# Shaping a nanobody against a YlxR domain

The target is a YlxR domain-containing protein from an unclassified member of the Armatimonadota, and the sequence used here may be just one domain of it. The site spans helix, strand and loop, mixing hydrophobic side chains with accessible backbone.

Target sequence: MSEPVRRCVVCKTRRPQRELLRLRSHPQGKTLVWGHRGVGRSAYACPETCQAAMMEPARLARALKRPISPDEIPLTI

Starting binder, a 114-residue nanobody: QVQLQESGGGLVQAGGSLRLSCAASGSTFILALMGWYRQAPGKQREFVAISVVDYTFYAGSVKGRFTISRDNAKNTVYLQMNSLEPEDTAVYYCNVLHRPKFYWGQGTQVTVSA

Predicted structure:
């Protein structure tokens, strides 16, 4: 069974979902989480060259269809 | 703020193995995205691998041969490089993505002889 294909929010390249970074918006809150598991609208990006550009709050806001604060982006554990 | 120190490079024959380490210091926080890039003479720096919290991505040219791992207690990322080929010769750089930018180490030389 093939994995879903998604579009990188930076370069627009279409790739299998497991090959892309996934930043998921929790459906009930203002929490962003890295990972391929879970439900919620997501932004996807190529890990090779698009990681930094995907972190731009305006780009994430468009992809996730809500305002995104820089503080929501989970750069630390 | 964040300081990165790579180690583990050296000279190895084709087919051999090396393990690179990169220790992050200057902060007590654990970084979510830690990775490895490399640059061969006359080439642009290229992606090798990244660890994102609990999962990983690899460049196609190293997949199956290289393994990235991390030790969060030591704030350290590793790159295990097996089945090395002369084309893997490069300076290997550790990096982290943290606002506002990428932070880079000074690099460690890996040389693979035929």
């Amino acid at each position: 069974m093939s994995e879903p294909v998604r579009r990188c929010v930076v370069c627009k390249t279409r790739r299998p979902q497991r090959e892309l970074l996934r930043l998921r918006s929790h459906p009930q809150g203002k929490t962003l989480v890295w990972g391929h598991r879970g439900v919620g609208r997501s932004a996807y990006a190529c890990p090779e060259t698009c990681q930094a550009a995907m972190m731009e709050p305006a780009r994430l806001a468009r992809a996730l269809k809500r305002p995104i604060s820089p503080d929501e982006i989970p750069l630390t554990i | 703020q964040v300081q990165l120190q790579e180690s583990g490079g050296g000279l190895v024959q084709a087919g051999g193995s090396l393990r690179l380490s990169c220790a992050a210091s200057g902060s007590t926080f654990i970084l979510a995205l830690m990775g490895w890039y490399r640059q061969a003479p006359g080439k642009q720096r290229e992606f090798v691998a990244i660890s994102v919290v609990d999962y990983t991505f690899y460049a196609g040219s190293v997949k199956g041969r290289f393994t990235i791992s991390r030790d969060n207690a030591k704030n350290t990322v590793y790159l295990q490089m097996n089945s090395l080929e002369p084309e893997d010769t490069a300076v290997y750089y550790c990096n982290v993505l943290h606002r506002p930018k990428f932070y880079w180490g000074q690099g460690t030389q890996v040389t693979v002889s035929a």

Numbering runs sequentially along each chain and follows no antibody scheme. Every structure here is computed rather than measured, as is every verdict on whether binding rises, falls or holds.

At the outset, CDR1 lies along the target's C-terminal tail, with backbone hydrogen bonds from binder I30 to target I77 and from binder A32 to target L75. Binder L33, V52, V53 and Y55 gather around target W34, while binder F57 covers target E19, L20, L21 and P47. CDR3 meets the target helix bearing Q51, A52 and M55. Each mutant is made from the running best, initially this starting binder, and compared with it.

## CDR1 and CDR2 across the site

F29Y+I50Y is expected to weaken the complex greatly. Binder F29 rests on target T76, and binder I50 only grazes target P47 and Q51. The mutant cannot be placed reliably, so there are no new contacts to read. A tyrosine may be too large for position 50, but either mutation could be responsible.

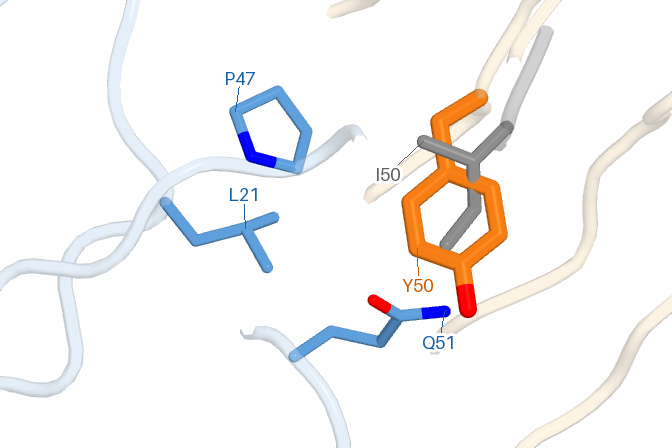
The I50Y site beside target L21, P47 and Q51, with the old side chain in gray, the new one in orange and target residues in blue. The close-ups each come from a single predicted structure, whose polar contacts are dashed; the text goes by what most predictions agree on, which may be fewer bonds.

F57M weakens predicted binding. Methionine reaches the same target residues as the ring, E19, L20, L21 and P47, but a flexible chain probably covers them less well than a flat aromatic face. Other contacts shift both ways: binder Y37 and R99 gain hydrogen bonds to target backbone, while binder Y55 loses its contact with target W34 and its bond to G35.

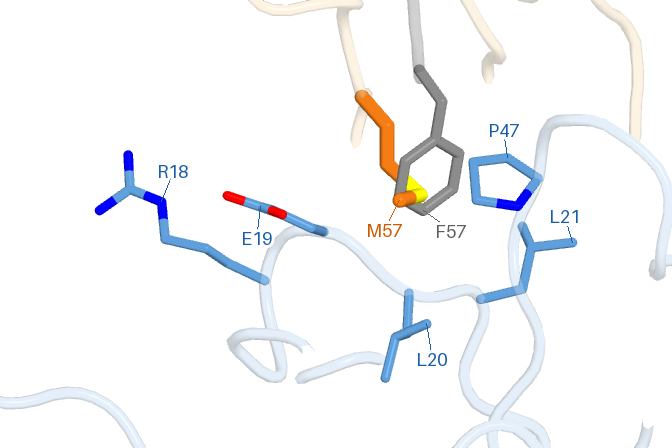
F57M among target R18, E19, L20, L21 and P47.

According to the prediction, L33D+Y55S makes the binder far worse at holding the target. Both original side chains lie against target W34, and the mutant has no dependable binding geometry. Putting a carboxylate beside that indole while removing a neighbouring ring plausibly strips away its hydrophobic cover, though the two effects cannot be separated.

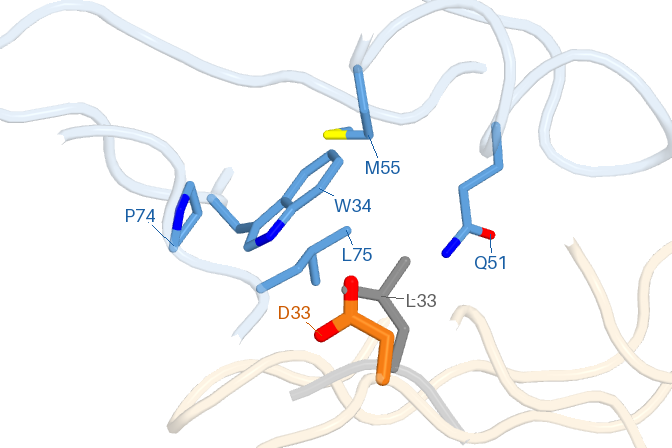
L33D with target W34, Q51, M55, P74 and L75.

Grafting V52P+H98M onto the running best greatly loosens its modelled grip. Proline touches target L21 and W34 just as valine does, and methionine gives up only the histidine's glancing contact with target L75 and T76. The contacts do not explain so large a loss; strain in the binder's backbone is one possibility.

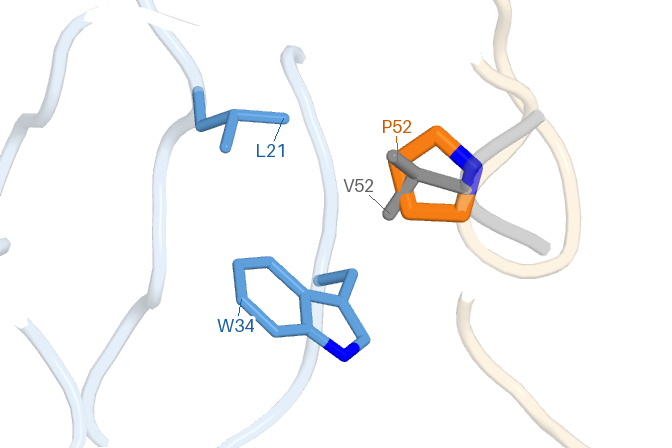
V52P next to target L21 and W34.

## Around target W34 and its adjoining loop

When it comes to A32T, predicted binding gets worse. Threonine makes a hydrogen bond to target W34, but the alanine's backbone bond to target L75 disappears, as does the bond from binder Y55 to target G35. New bonds from binder R99 to the backbone of target D71 and I73 do not compensate. I suspect that a branched side chain disturbs the close pairing with the tail.

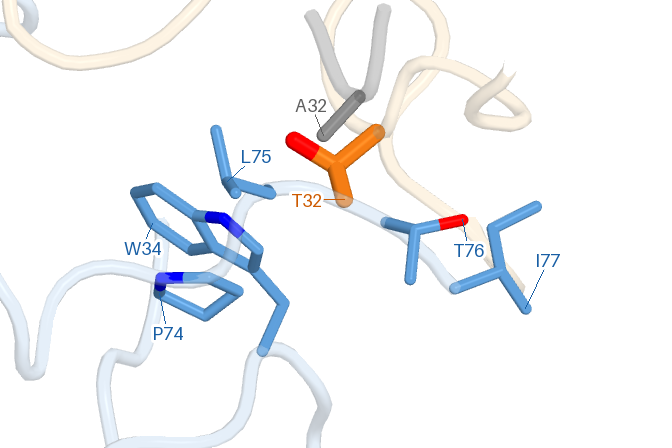
A32T with target W34 and the tail from P74 to I77.

V53P is expected to leave the complex much weaker. The valine touches target W34 and I77, and with proline no convincing complex emerges. Proline removes a backbone NH and restricts the chain, so it may distort the CDR2 turn.

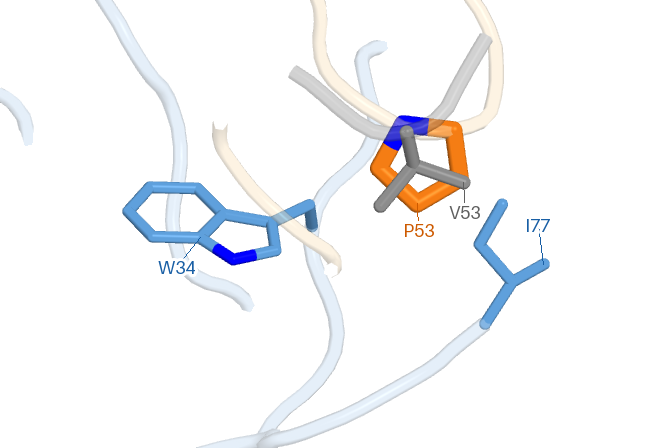
V53P alongside target W34 and I77.

Y55E improves computed binding. Tyrosine leans on target W34 and G35 and bonds to the G35 backbone, whereas glutamate lies against target H36 and hydrogen-bonds to it. A carboxylate is a natural partner for histidine, and it appears to be worth more here than the ring. Y55E is carried forward.

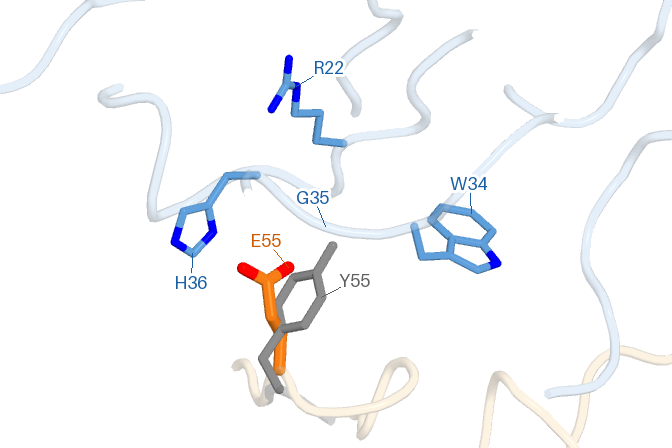
Y55E near target R22, W34, G35 and H36.

## The target's Q51 helix and tail

The prediction is that L31P+L97K makes the binder better at holding the target. In the running best, binder L97 contacts target M55 and L75; lysine instead lies along target Q51 and donates a hydrogen bond to it. Binder position 31 only brushes the tail with either residue, and binder V53 loses touch with target I77. The gain could come from the new polar contact, from proline stiffening CDR1, or from both. Both mutations are kept.

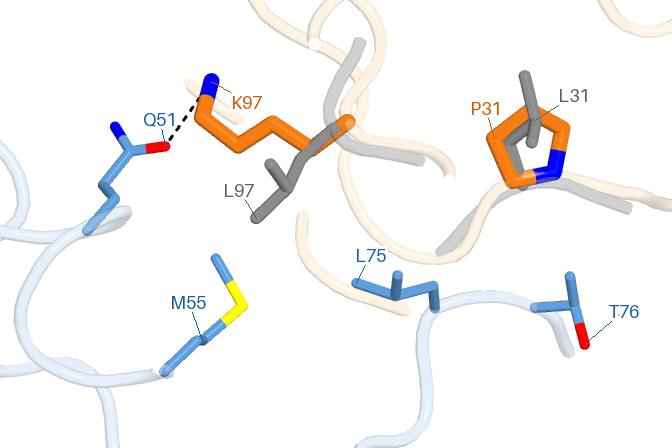
L97K and L31P with target Q51, M55, L75 and T76.

Adding F29R+I50V to the running best sharply loosens its predicted grip. Arginine still rests on target T76, and valine, like isoleucine, hardly reaches target P47 and Q51. Some packing is gained elsewhere, but binder R99 loses a hydrogen bond to the target P70 backbone that the running best has by now acquired. These modest shifts do not really account for the drop.

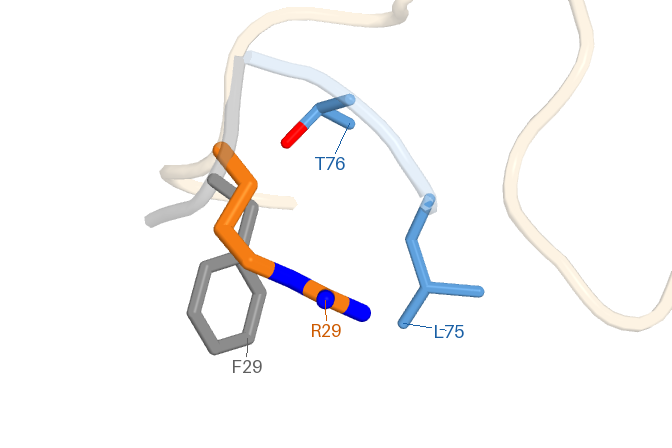
F29R beside target L75 and T76.

With I50V+F102E, modelled binding gets better. Binder V50 now settles against target Q51, while glutamate gives up the phenylalanine's contact with target A52 and finds no lasting partner. Binder K97 trades its hydrogen bond to target Q51 for contact with M55, so that bond seems dispensable. Neither mutation can be credited alone, and both join the running best. Since V50 is acceptable here, F29R becomes the likelier culprit in the previous mutant.

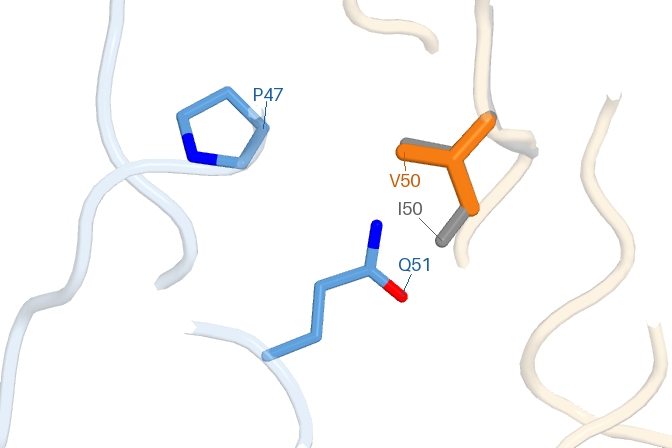
I50V by target P47 and Q51.

## CDR2 and the surface around target L21

V53L+F57M is expected to weaken the complex severely. Binder V53 sits on target W34 and binder F57 on the patch around target L21, but the mutant's position is too uncertain to interpret. F57M was already unfavorable alone in the starting binder, and a longer side chain at 53 may add crowding.

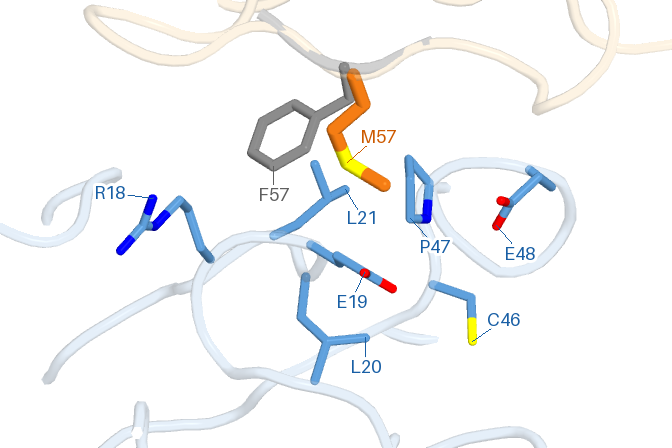
F57M, with the mutant laid onto the earlier design's pose, near target R18 to L21 and C46 to E48.

F57P+R99D greatly weakens predicted binding. The pair removes both the ring over the target L21 patch and the arginine that touches target P70 and L75 and bonds to the P70 backbone. No trustworthy arrangement results. Proline cannot supply a broad face, and aspartate cannot donate a side-chain hydrogen bond to a carbonyl, so either could be costly.

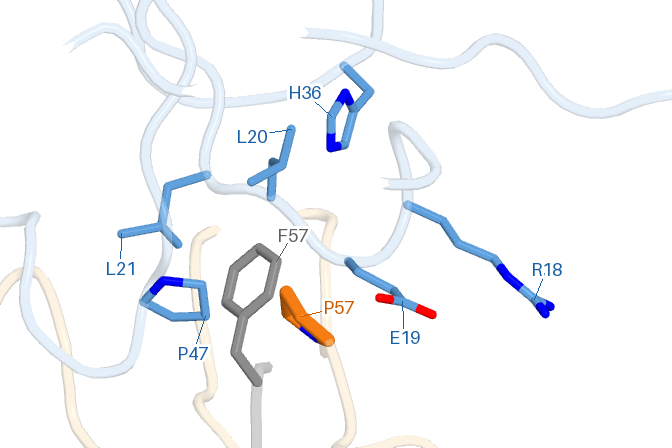
F57P with target R18 to L21, H36 and P47.

By the prediction, Y58F leaves the binder about as good at holding the target as before. Neither residue makes a persistent target contact, so the hydroxyl probably matters little to the interface. The running best keeps Y58.

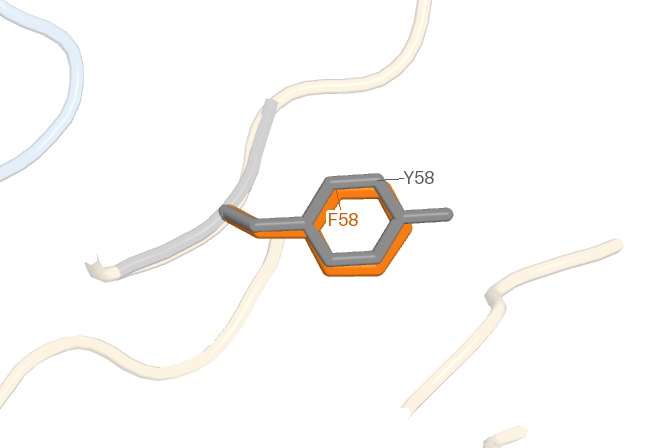
Y58F, with no target residue close enough to be drawn.

Grafting V52Y+E55N onto the running best loosens its computed grip a great deal. Where valine touches only target W34, tyrosine also reaches target L21 and G35 and bonds to H36 and the R22 backbone. Asparagine keeps a bond to target H36 but loses the glutamate's bond to that residue's backbone and its packing along G35 and H36. The lost loop contacts or charge may matter, or the tyrosine may fit only under strain; added contacts need not mean a better complex.

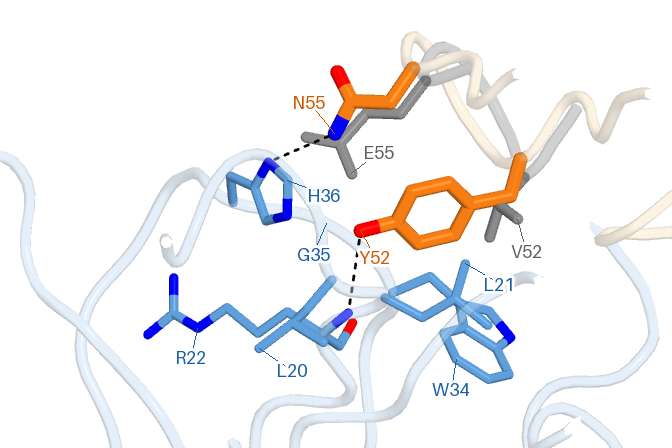
V52Y and E55N with target L20 to R22 and W34 to H36.

As for A32L+F57L, predicted binding gets much worse. Alanine pairs with the target's tail and phenylalanine covers the target L21 patch, whereas the mutant finds no well-defined placement. The result fits the earlier costs of enlarging binder residue 32 and removing the ring at 57, without showing which dominates.

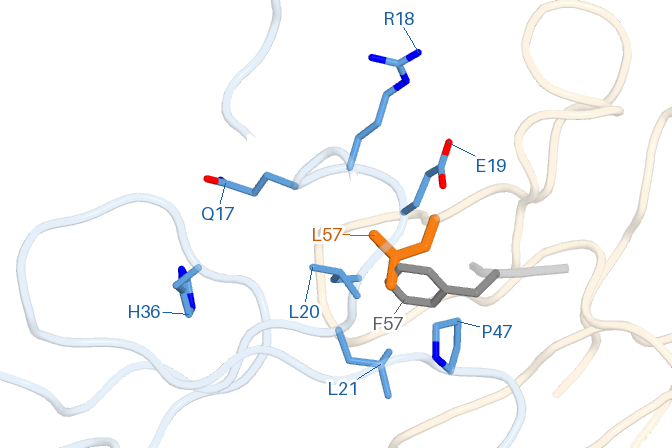
F57L amid target Q17 to L21, H36 and P47.

F57W+R99W is expected to leave the strength of the complex essentially unchanged. Binder W57 keeps the phenylalanine's contacts, adds target H36 and bonds to the target R18 backbone. Binder W99 loses the arginine's bond to target P70 but spreads over target M55, E56, P57, P70 and I73. Elsewhere, binder D54 gains a salt bridge with target R37. Gains and losses may cancel, or both mutations may be neutral, and neither is adopted.

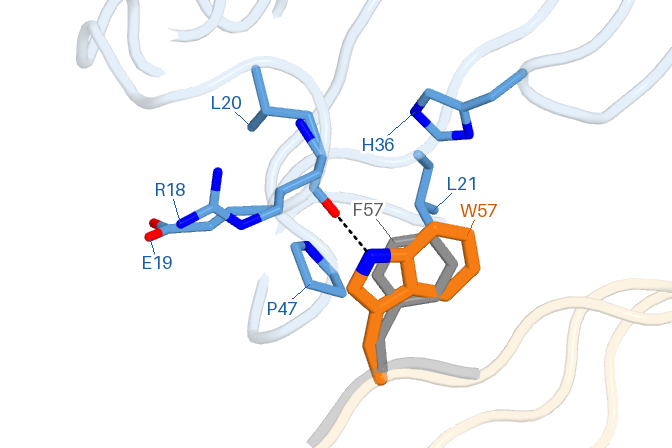
F57W against target R18 to L21, H36 and P47.

## The interface as a whole

The best design overall carries L31P+I50V+Y55E+L97K+F102E and is predicted to bind far better than the starting nanobody, with a confidently modelled interface.

Final sequence: QVQLQESGGGLVQAGGSLRLSCAASGSTFIPALMGWYRQAPGKQREFVAVSVVDETFYAGSVKGRFTISRDNAKNTVYLQMNSLEPEDTAVYYCNVKHRPKEYWGQGTQVTVSA

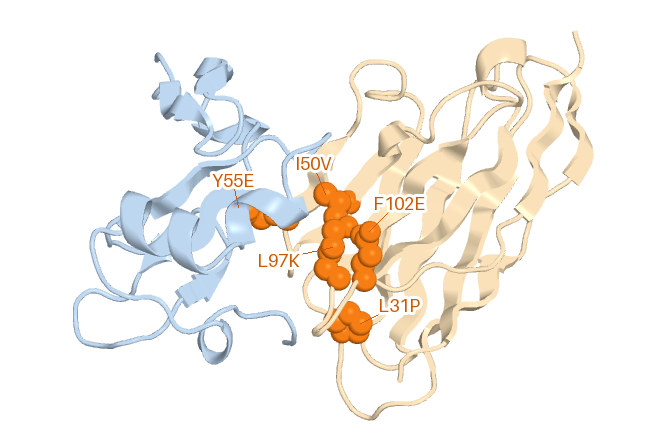
The whole final complex, with the target pale blue, the binder pale orange and the side chains that differ from the start as orange spheres.

The predictions favor a binder that pairs its backbone with the target's tail through I30 and A32, keeping residue 32 small and probably retaining F29 against target T76. They favor compact hydrophobic side chains at binder 33, 52 and 53 around target W34, and an aromatic ring at binder 57 over target E19 to L21 and P47. Beside target H36 they favor glutamate at binder 55, the only gain traced to a single mutation.

Around the target's Q51 helix, the favored design retains framework Y37 and F47, which were never varied, with binder R99 reaching target P70. Its V50 and K97 both meet target Q51, but they are supported only together with their respective partner mutations, F102E and L31P. The changes to avoid, bearing in mind that many were tested only in pairs, are proline at the contacting CDR2 positions, extra bulk at binder 32, 50, 52 or 53, charge at 29 or 33, and loss of the ring at 57.